The target is a MarR family transcriptional regulator from Halalkalicoccus.

Target sequence: MSDPVELGCELLEHCEDEALELSAAVDRLETVTTDPHLTREILDTAEKRGIITREDGLIRPRRGAFVSFESEVVTKEGEFSCRRCGAGLSTGHFIRFESGEHGPFGSSCVRKVTGRE

Starting binder: NTEEELQYYIDQFEVKKELYLEIKKEGKSEESKRKLKQFEARMKEEAEKISKLSGIDIKYYYLIFQ

Structure prediction before any mutation:
């Protein structure tokens, strides 16, 4: 039972970037939803809640303890398709959120979605 | 029905247009350029459907891609 607006807000909150372009934020939110109405709603809601700010064309996730654990990405073996790029995977990477897990991703895609590269 | 289908594509195009223009205005990176091309492709598909369903000249929808 995942509300895409809540999941998208958690994803943005989990981002480790100091700042990112709108294109990067949209790219990450597309792993939650392909509906552009929901993408806009997530961005607006996250800004209203103070999860992000927008300055000079950049989105700045608020640094928070909510995503501070190194263990917030877990792996599972199986047969998966990466939610970001669609590639087949034998190992899926999942981001642990308060409300559950978001994934699967390949290793490079999970780093991109979380801002660890 | 056809009227609901037309409105669906118009809505999809217009919301994507808002995001597209924001990305274009603010983003200069190669990543932004790649996302803009993805949005353009999606929007052109929607514009084709709108044009077929409404009769509006598709050139009207292509202006934003300059």
């Amino acid at each position: 039972m995942s509300d895409p607006v809540e999941l998208g807000c958690e994803l943005l909150e989990h981002c480790e970037d100091e700042a990112l372009e709108l294109s990067a934020a949209v790219d990450r939110l597309e792993t939650v939803t392909t509906d552009p109405h929901l993408t806009r709603e997530i961005l607006d809601t996250a800004e209203k809640r103070g999860i992000i700010t927008r300055e000079d064309g950049l989105i700045r996730p608020r640094r928070g303890a909510f995503v501070s654990f190194e263990s917030e990405v877990v792996t599972k073996e199986g047969e998966f398709s990466c939610r970001r790029c669609g590639a087949g995977l034998s190992t899926g990477h999942f981001i642990r959120f308060e409300s559950g897990e978001h994934g699967p991703f390949g290793s490079s895609c999970v780093r991109k979605v979380t801002g660890r590269e | 029905n056809t009227e609901e289908e037309l409105q669906y594509y118009i809505d999809q195009f217009e919301v994507k247009k808002e995001l597209y223009l924001e990305i274009k205005k603010e983003g200069k990176s190669e990543e932004s350029k790649r996302k803009l091309k993805q949005f353009e492709a999606r929007m052109k598909e929607e514009a084709e459907k709108i044009s077929k369903l409404s009769g509006i000249d598709i050139k009207y929808y292509y202006l934003i891609f300059q």

Every structure and binding effect described here is a computed prediction, and none has been measured.

## Design 1

The binder's L19 grazes the target's L22, P36 and T39, while its S32 hydrogen-bonds to the target's E21 and S23. What follows from L19->D + S32->F?

The pair is predicted to diminish binding sharply, and no reliable bound structure emerges. Aspartate may be costly in largely nonpolar surroundings, and phenylalanine cannot make serine's hydrogen bonds, so either swap could be responsible. The starting binder remains the incumbent, the best design so far.

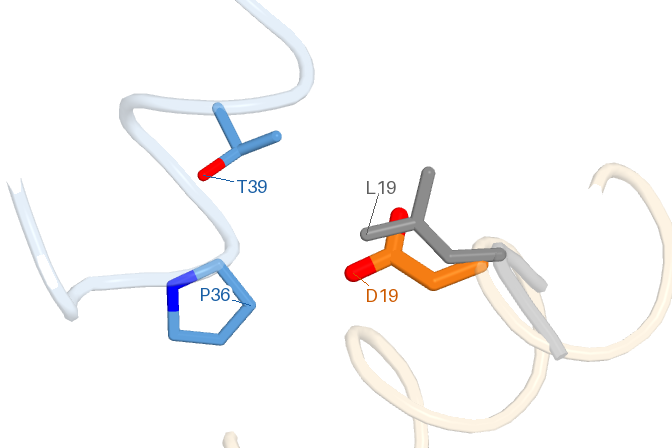
L19->D overlaid on the earlier pose near target P36 and T39, with the old side chain gray, the new one orange and target residues blue. Dashes in these pictures mark polar contacts in a single prediction; the description keeps to bonds found in a majority of the models.

## Design 2

On the binder's first helix, K16 rests against the target's P36 and E26 against its G57. How does K16->F + E26->Y fare?

It is predicted to boost binding and becomes the incumbent. F16 stays on P36, while Y26 covers both D56 and G57 of a target loop. Elsewhere, binder Q12 gains a hydrogen bond to target H37, and binder R42 one to the backbone of target T34. A ring may suit the loop better than a negative charge beside D56, though neither swap is tested alone.

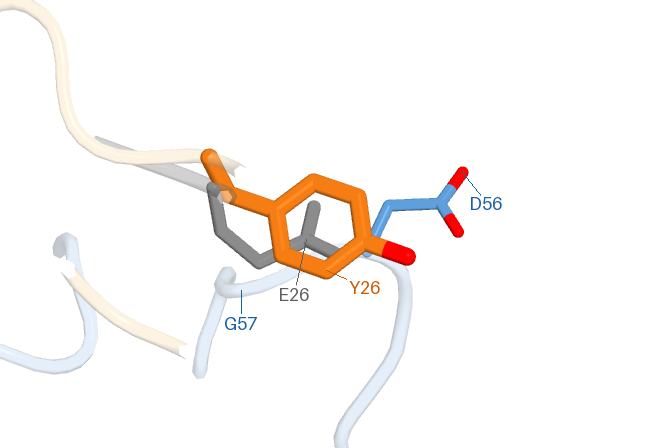
E26->Y beside target D56 and G57.

## Design 3

Binder I23 contacts the target's L22 and S23, and Y26 lies over its D56 and G57. What does I23->Y + Y26->N do?

Predicted binding is greatly diminished, leaving no trustworthy pose, and both swaps are dropped. Asparagine may offer too little surface to cover the loop, or tyrosine's hydroxyl may fit poorly at 23.

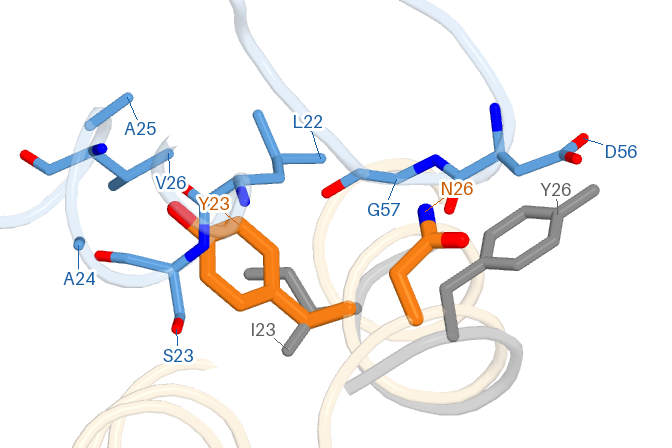
I23->Y + Y26->N overlaid on the earlier pose, with target L22 through V26, D56 and G57.

## Design 4

Binder F16 touches target P36, and L19 just reaches T39, R40, L43 and R54. On the binder's second helix, K35 contacts target S23 and forms salt bridges with D27 and E30, while Q38 skims E30. What comes of F16->R + L19->F + K35->M + Q38->K?

Together they are predicted to boost binding, making this the new incumbent. F19 settles among the target's L22, V26, T39, R40 and L43, and R16 remains on P36. M35 lies along target S23, V26 and D27, and K38 takes up the salt bridge to E30. The hydrogen bonds gained in Design 2 disappear. Fuller nonpolar packing with charge pairing retained is a plausible cause, but the credit belongs to the group.

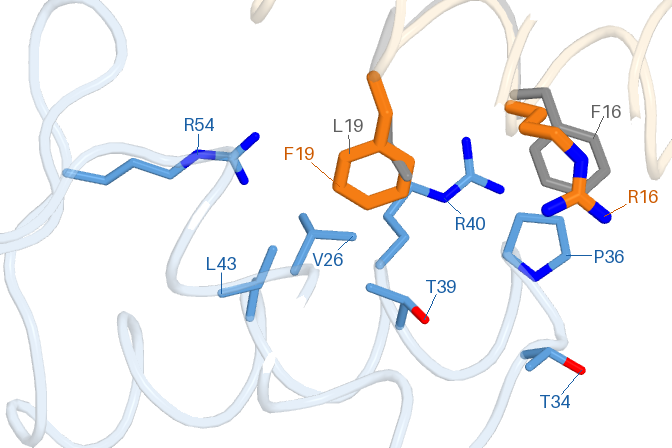
L19->F and F16->R among target V26, T34, P36, T39, R40, L43 and R54.

## Design 5

The binder's E18 forms a salt bridge with the target's R40, and G27, in the binder's loop, brushes target E21. Where does E18->Y + G27->H lead?

This design is predicted to diminish binding and is set aside. H27 contacts target E21 and G57 and hydrogen-bonds to the backbone of L22 and G57. However, Y18 gives up R40 and only grazes R54. Binder E22 loses target L22 and its salt bridge to R54, and binder K28 loses its backbone hydrogen bond to E21. The lost charge pairs probably outweigh the gains.

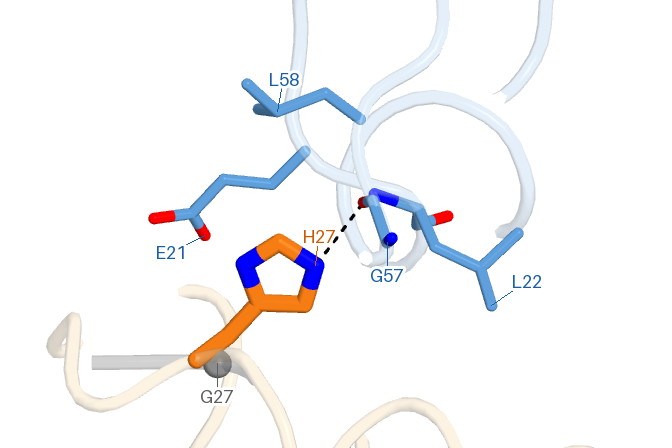
G27->H near target E21, L22, G57 and L58.

## Design 6

Binder V15 sits against target P36, H37 and R40, and E18 pairs with R40. Binder S29 hydrogen-bonds to target E21, and M35 lies along S23, V26 and D27. What is the effect of V15->N + E18->L + S29->N + M35->F?

The prediction is diminished binding, so the incumbent stays. N15 adds hydrogen bonds to H37 and R40, F35 keeps methionine's partners, and binder K38 gains a salt bridge to D27. But L18 touches R40 without pairing with its charge, and both N29 and the binder's K28 backbone lack hydrogen bonds to E21. Losing E18 is a suspect shared with Design 5.

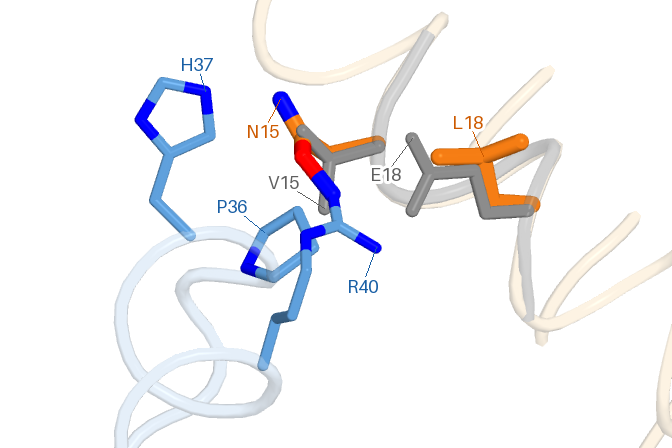
V15->N and E18->L beside target P36, H37 and R40.

## Design 7

Binder D11 lightly touches the target's H37, and R16 leans on its P36. How does D11->S + R16->F compare?

Predicted binding is about the same, and neither swap is kept. S11 hydrogen-bonds to H37, F16 stays on P36, and binder R34 gains a salt bridge to target D27. Such polar contacts may add little because they compete with water.

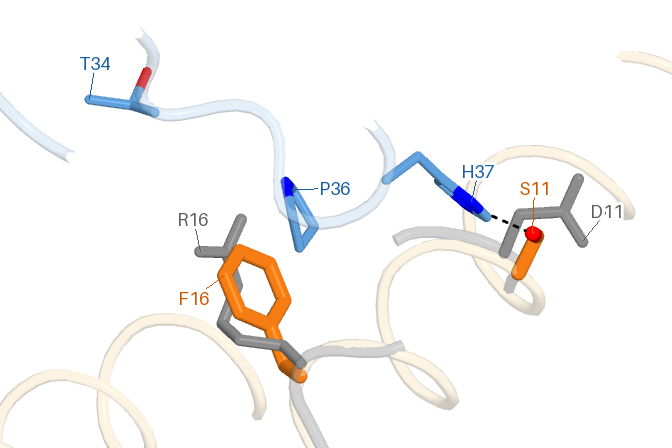
R16->F and D11->S with target T34, P36 and H37.

## Design 8

Binder R16 contacts target P36, whereas E45, on the second helix, has no lasting target contact. What about R16->F + E45->G?

The swaps leave predicted binding essentially level, and the incumbent holds. G45 stays off the target, and binder Q12 regains its hydrogen bond to H37. F16 again meets P36, suggesting that an aromatic ring and arginine's long stem serve similarly against proline.

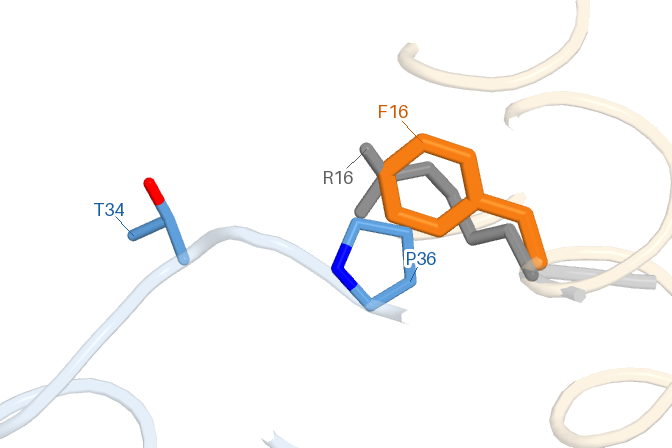
R16->F near target T34 and P36.

## Design 9

Binder E22 touches target L22 and pairs with R54, I23 meets L22 and S23, Y26 covers D56 and G57, and S29 hydrogen-bonds to E21. What results from E22->D + I23->F + Y26->F + S29->N?

No clear change in binding is predicted, so none is adopted. The shorter D22 keeps L22 but loses R54, F23 extends to target V26, and F26 and N29 preserve the old contacts. Binder S32 loses its hydrogen bonds, while binder E31 and R34 engage target D27. Gains and losses may cancel. Since a ring fits at 23 here, bulk alone is unlikely to explain Design 3.

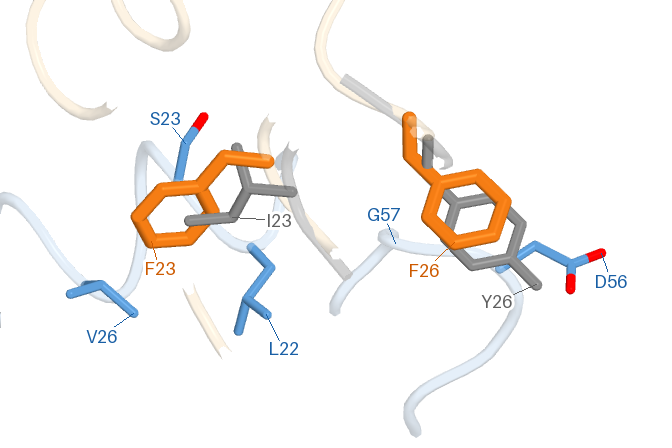
I23->F and Y26->F against target L22, S23, V26, D56 and G57.

## Design 10

Binder E31 sits near the like-charged target D27, and M35 contacts S23, V26 and D27. Binder R42 pairs with target E30 and touches T34, while K52 has no stable partner on the target. How does E31->Q + M35->K + R42->I + K52->E turn out?

It is predicted to bind about as well as the incumbent, which stays. Q31 touches target A24 and hydrogen-bonds to D27, and K35 bridges to D27 and E30. Binder K38 loses E30, and I42 and E52 make no persistent contact. Lysine at 35 appears to take over the charge pairing.

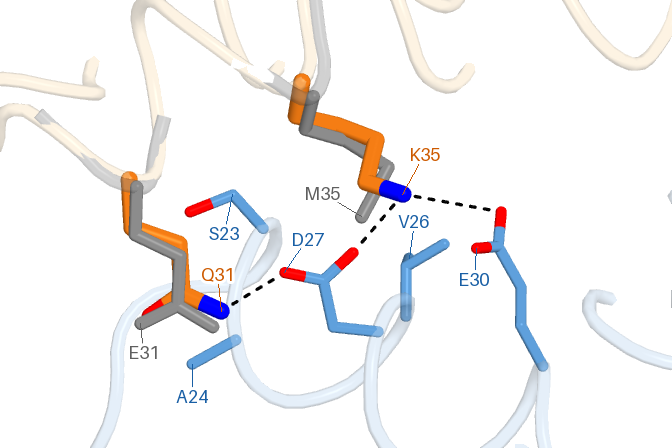
M35->K and E31->Q with target S23, A24, V26, D27 and E30.

## Design 11

Binder E31 is again near target D27, M35 along S23, V26 and D27, and R42 at E30 and T34. I58, on the binder's third helix, makes no regular target contact. What happens with E31->H + M35->K + R42->A + I58->K?

Predicted binding holds steady, and the swaps are not kept. H31 lies against target S23, A24 and D27, and K35 pairs with D27 and E30, while binder K38 loses E30. A42 and K58 stay off the target. Relieving the repulsion at 31 may bring little, or the lost salt bridges may mask a benefit.

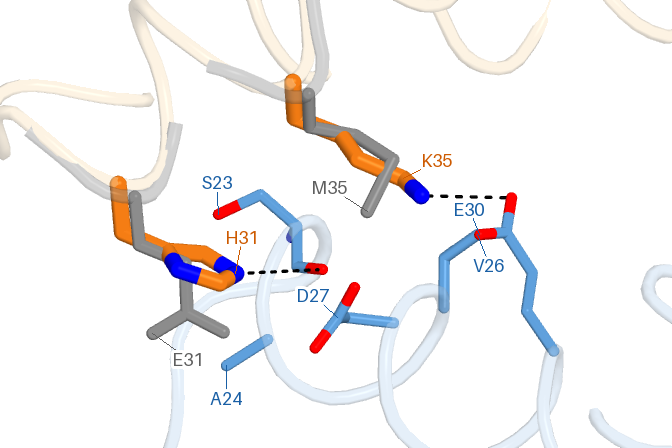
M35->K and E31->H facing target S23, A24, V26, D27 and E30.

## Design 12

Binder F19 nestles among target L22, V26, T39, R40 and L43, and S32 hydrogen-bonds to E21 and S23. What does F19->I + S32->T bring?

Binding is predicted to be roughly unchanged, and the incumbent stands. T32 retains both hydrogen bonds, though the binder's K28 backbone loses E21. I19 touches only P36 and T39, while binder I23 now reaches V26, perhaps compensating. Position 19 therefore seems not to require a ring.

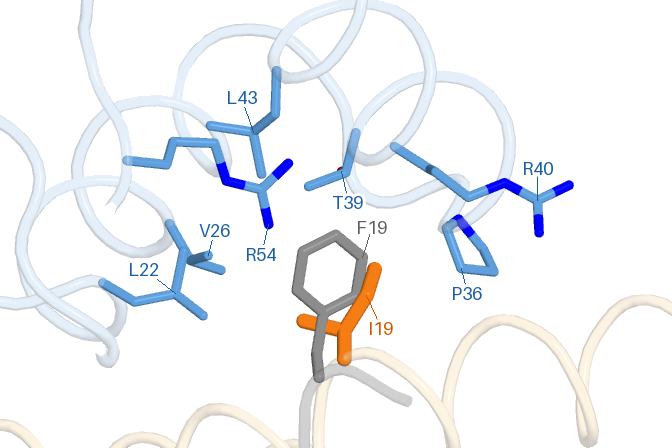
F19->I amid target L22, V26, P36, T39, R40, L43 and R54.

## Design 13

With binder M35 on target S23, V26 and D27, and R42 on E30 and T34, what is the result of M35->K + R42->L?

The predicted effect is negligible, so neither carries forward. L42 leaves the interface, while K35 trades V26 for salt bridges to D27 and E30. R42 looks dispensable, at least when lysine occupies 35.

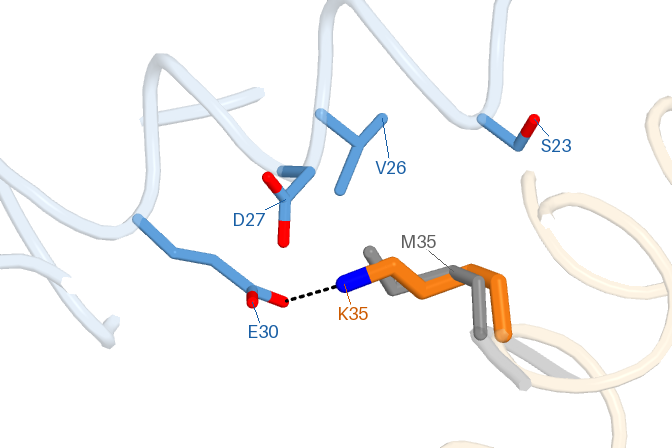
M35->K beside target S23, V26, D27 and E30.

## Design 14

Binder D11 grazes target H37, and Y26 covers D56 and G57. How does D11->E + Y26->F perform?

It roughly matches the incumbent in predicted binding and does not replace it. E11 still only brushes H37, and F26 covers the same loop. As in Design 9, the ring at 26 seems to matter more than its hydroxyl.

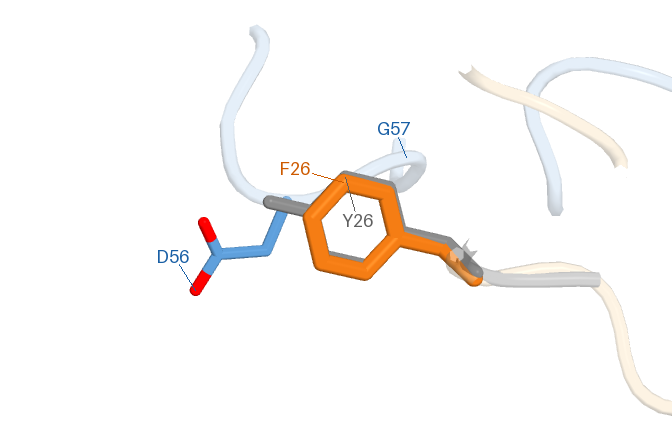
Y26->F over target D56 and G57.

## Design 15

Binder R16 meets target P36, E18 pairs with R40, F19 sits among L22, V26, T39, R40 and L43, and Y26 covers D56 and G57. What follows from R16->Q + E18->F + F19->V + Y26->V?

A steep drop in binding is predicted, with no dependable pose, and the design is discarded. Removing the acid at 18 while shrinking both rings probably strips away too much, though the separate effects are unknown.

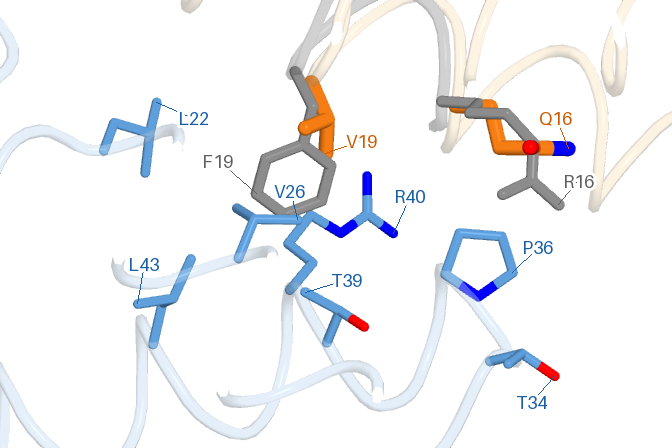
F19->V and R16->Q with target L22, V26, T34, P36, T39, R40 and L43.

## Design 16

Binder Q12 and R16 both touch target P36, R42 engages E30 and T34, and S54 has no lasting target contact. What comes of Q12->D + R16->F + R42->L + S54->G?

The set is predicted to diminish binding and is not kept. D12 trades P36 for a hydrogen bond to H37, F16 stays on P36, and L42 and G54 are off the target. Binder V15 loses R40, although binder R34 gains salt bridges to D27 and E30, and the S32 backbone bonds to target S23. Because F16 and L42 are tolerated in other designs, suspicion falls on reduced packing at 12 or a helix loosened by glycine.

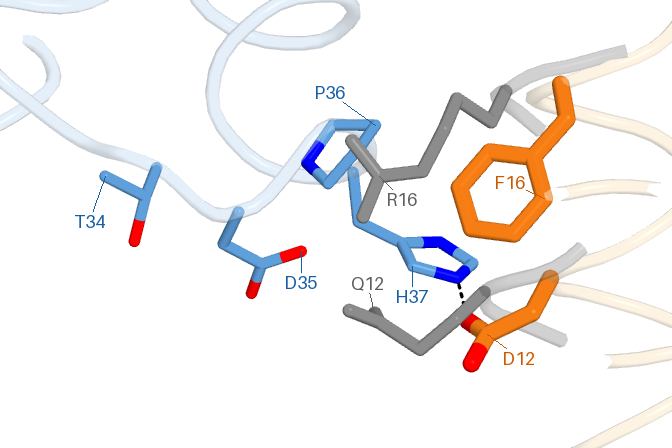
Q12->D and R16->F near target T34, D35, P36 and H37.

## What the target wants

Design 4 is the best overall. It differs from the start by K16->R + L19->F + E26->Y + K35->M + Q38->K and is predicted to boost binding greatly over it, with a confidently modelled interface.

Final binder: NTEEELQYYIDQFEVRKEFYLEIKKYGKSEESKRMLKKFEARMKEEAEKISKLSGIDIKYYYLIFQ

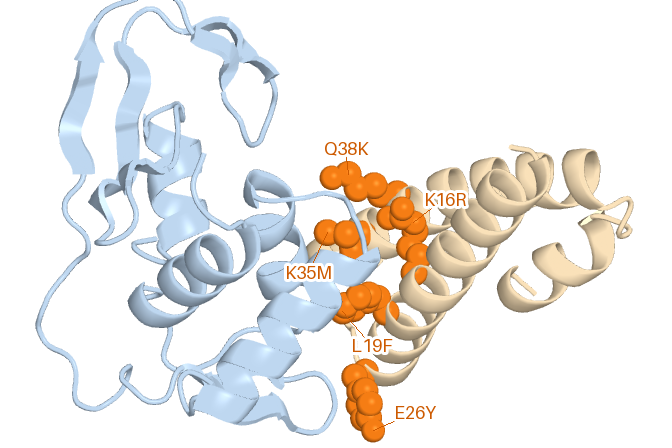
The final complex, with the target pale blue, the binder pale orange and side chains that differ from the start as orange spheres.

On the binder's first helix, the predictions favor a sizeable nonpolar residue at 19, with phenylalanine filling the patch around target L22, V26, T39, R40 and L43 and isoleucine tolerated. They favor isoleucine or phenylalanine at 23, an aromatic ring at 26 over the D56 and G57 loop, and side chains at 12, 15 and 16 that can rest on P36. Glutamate at 18 pairs with target R40, and every design replacing it fares worse, though always alongside other swaps.

On the second helix, they favor serine or threonine at 32 for target E21 and S23, methionine or lysine at 35, and a positive charge at 35, 38 or 42 facing the acidic D27 and E30. Binder F39, never varied, rests on target V26.

The swaps to treat warily, all seen only in combination, are aspartate or valine at 19, tyrosine at 23, small side chains at 26, a bulky ring at 32 and aspartate at 12. Extra hydrogen bonds are no guarantee of better predicted binding, especially when they cost existing packing or charge pairs.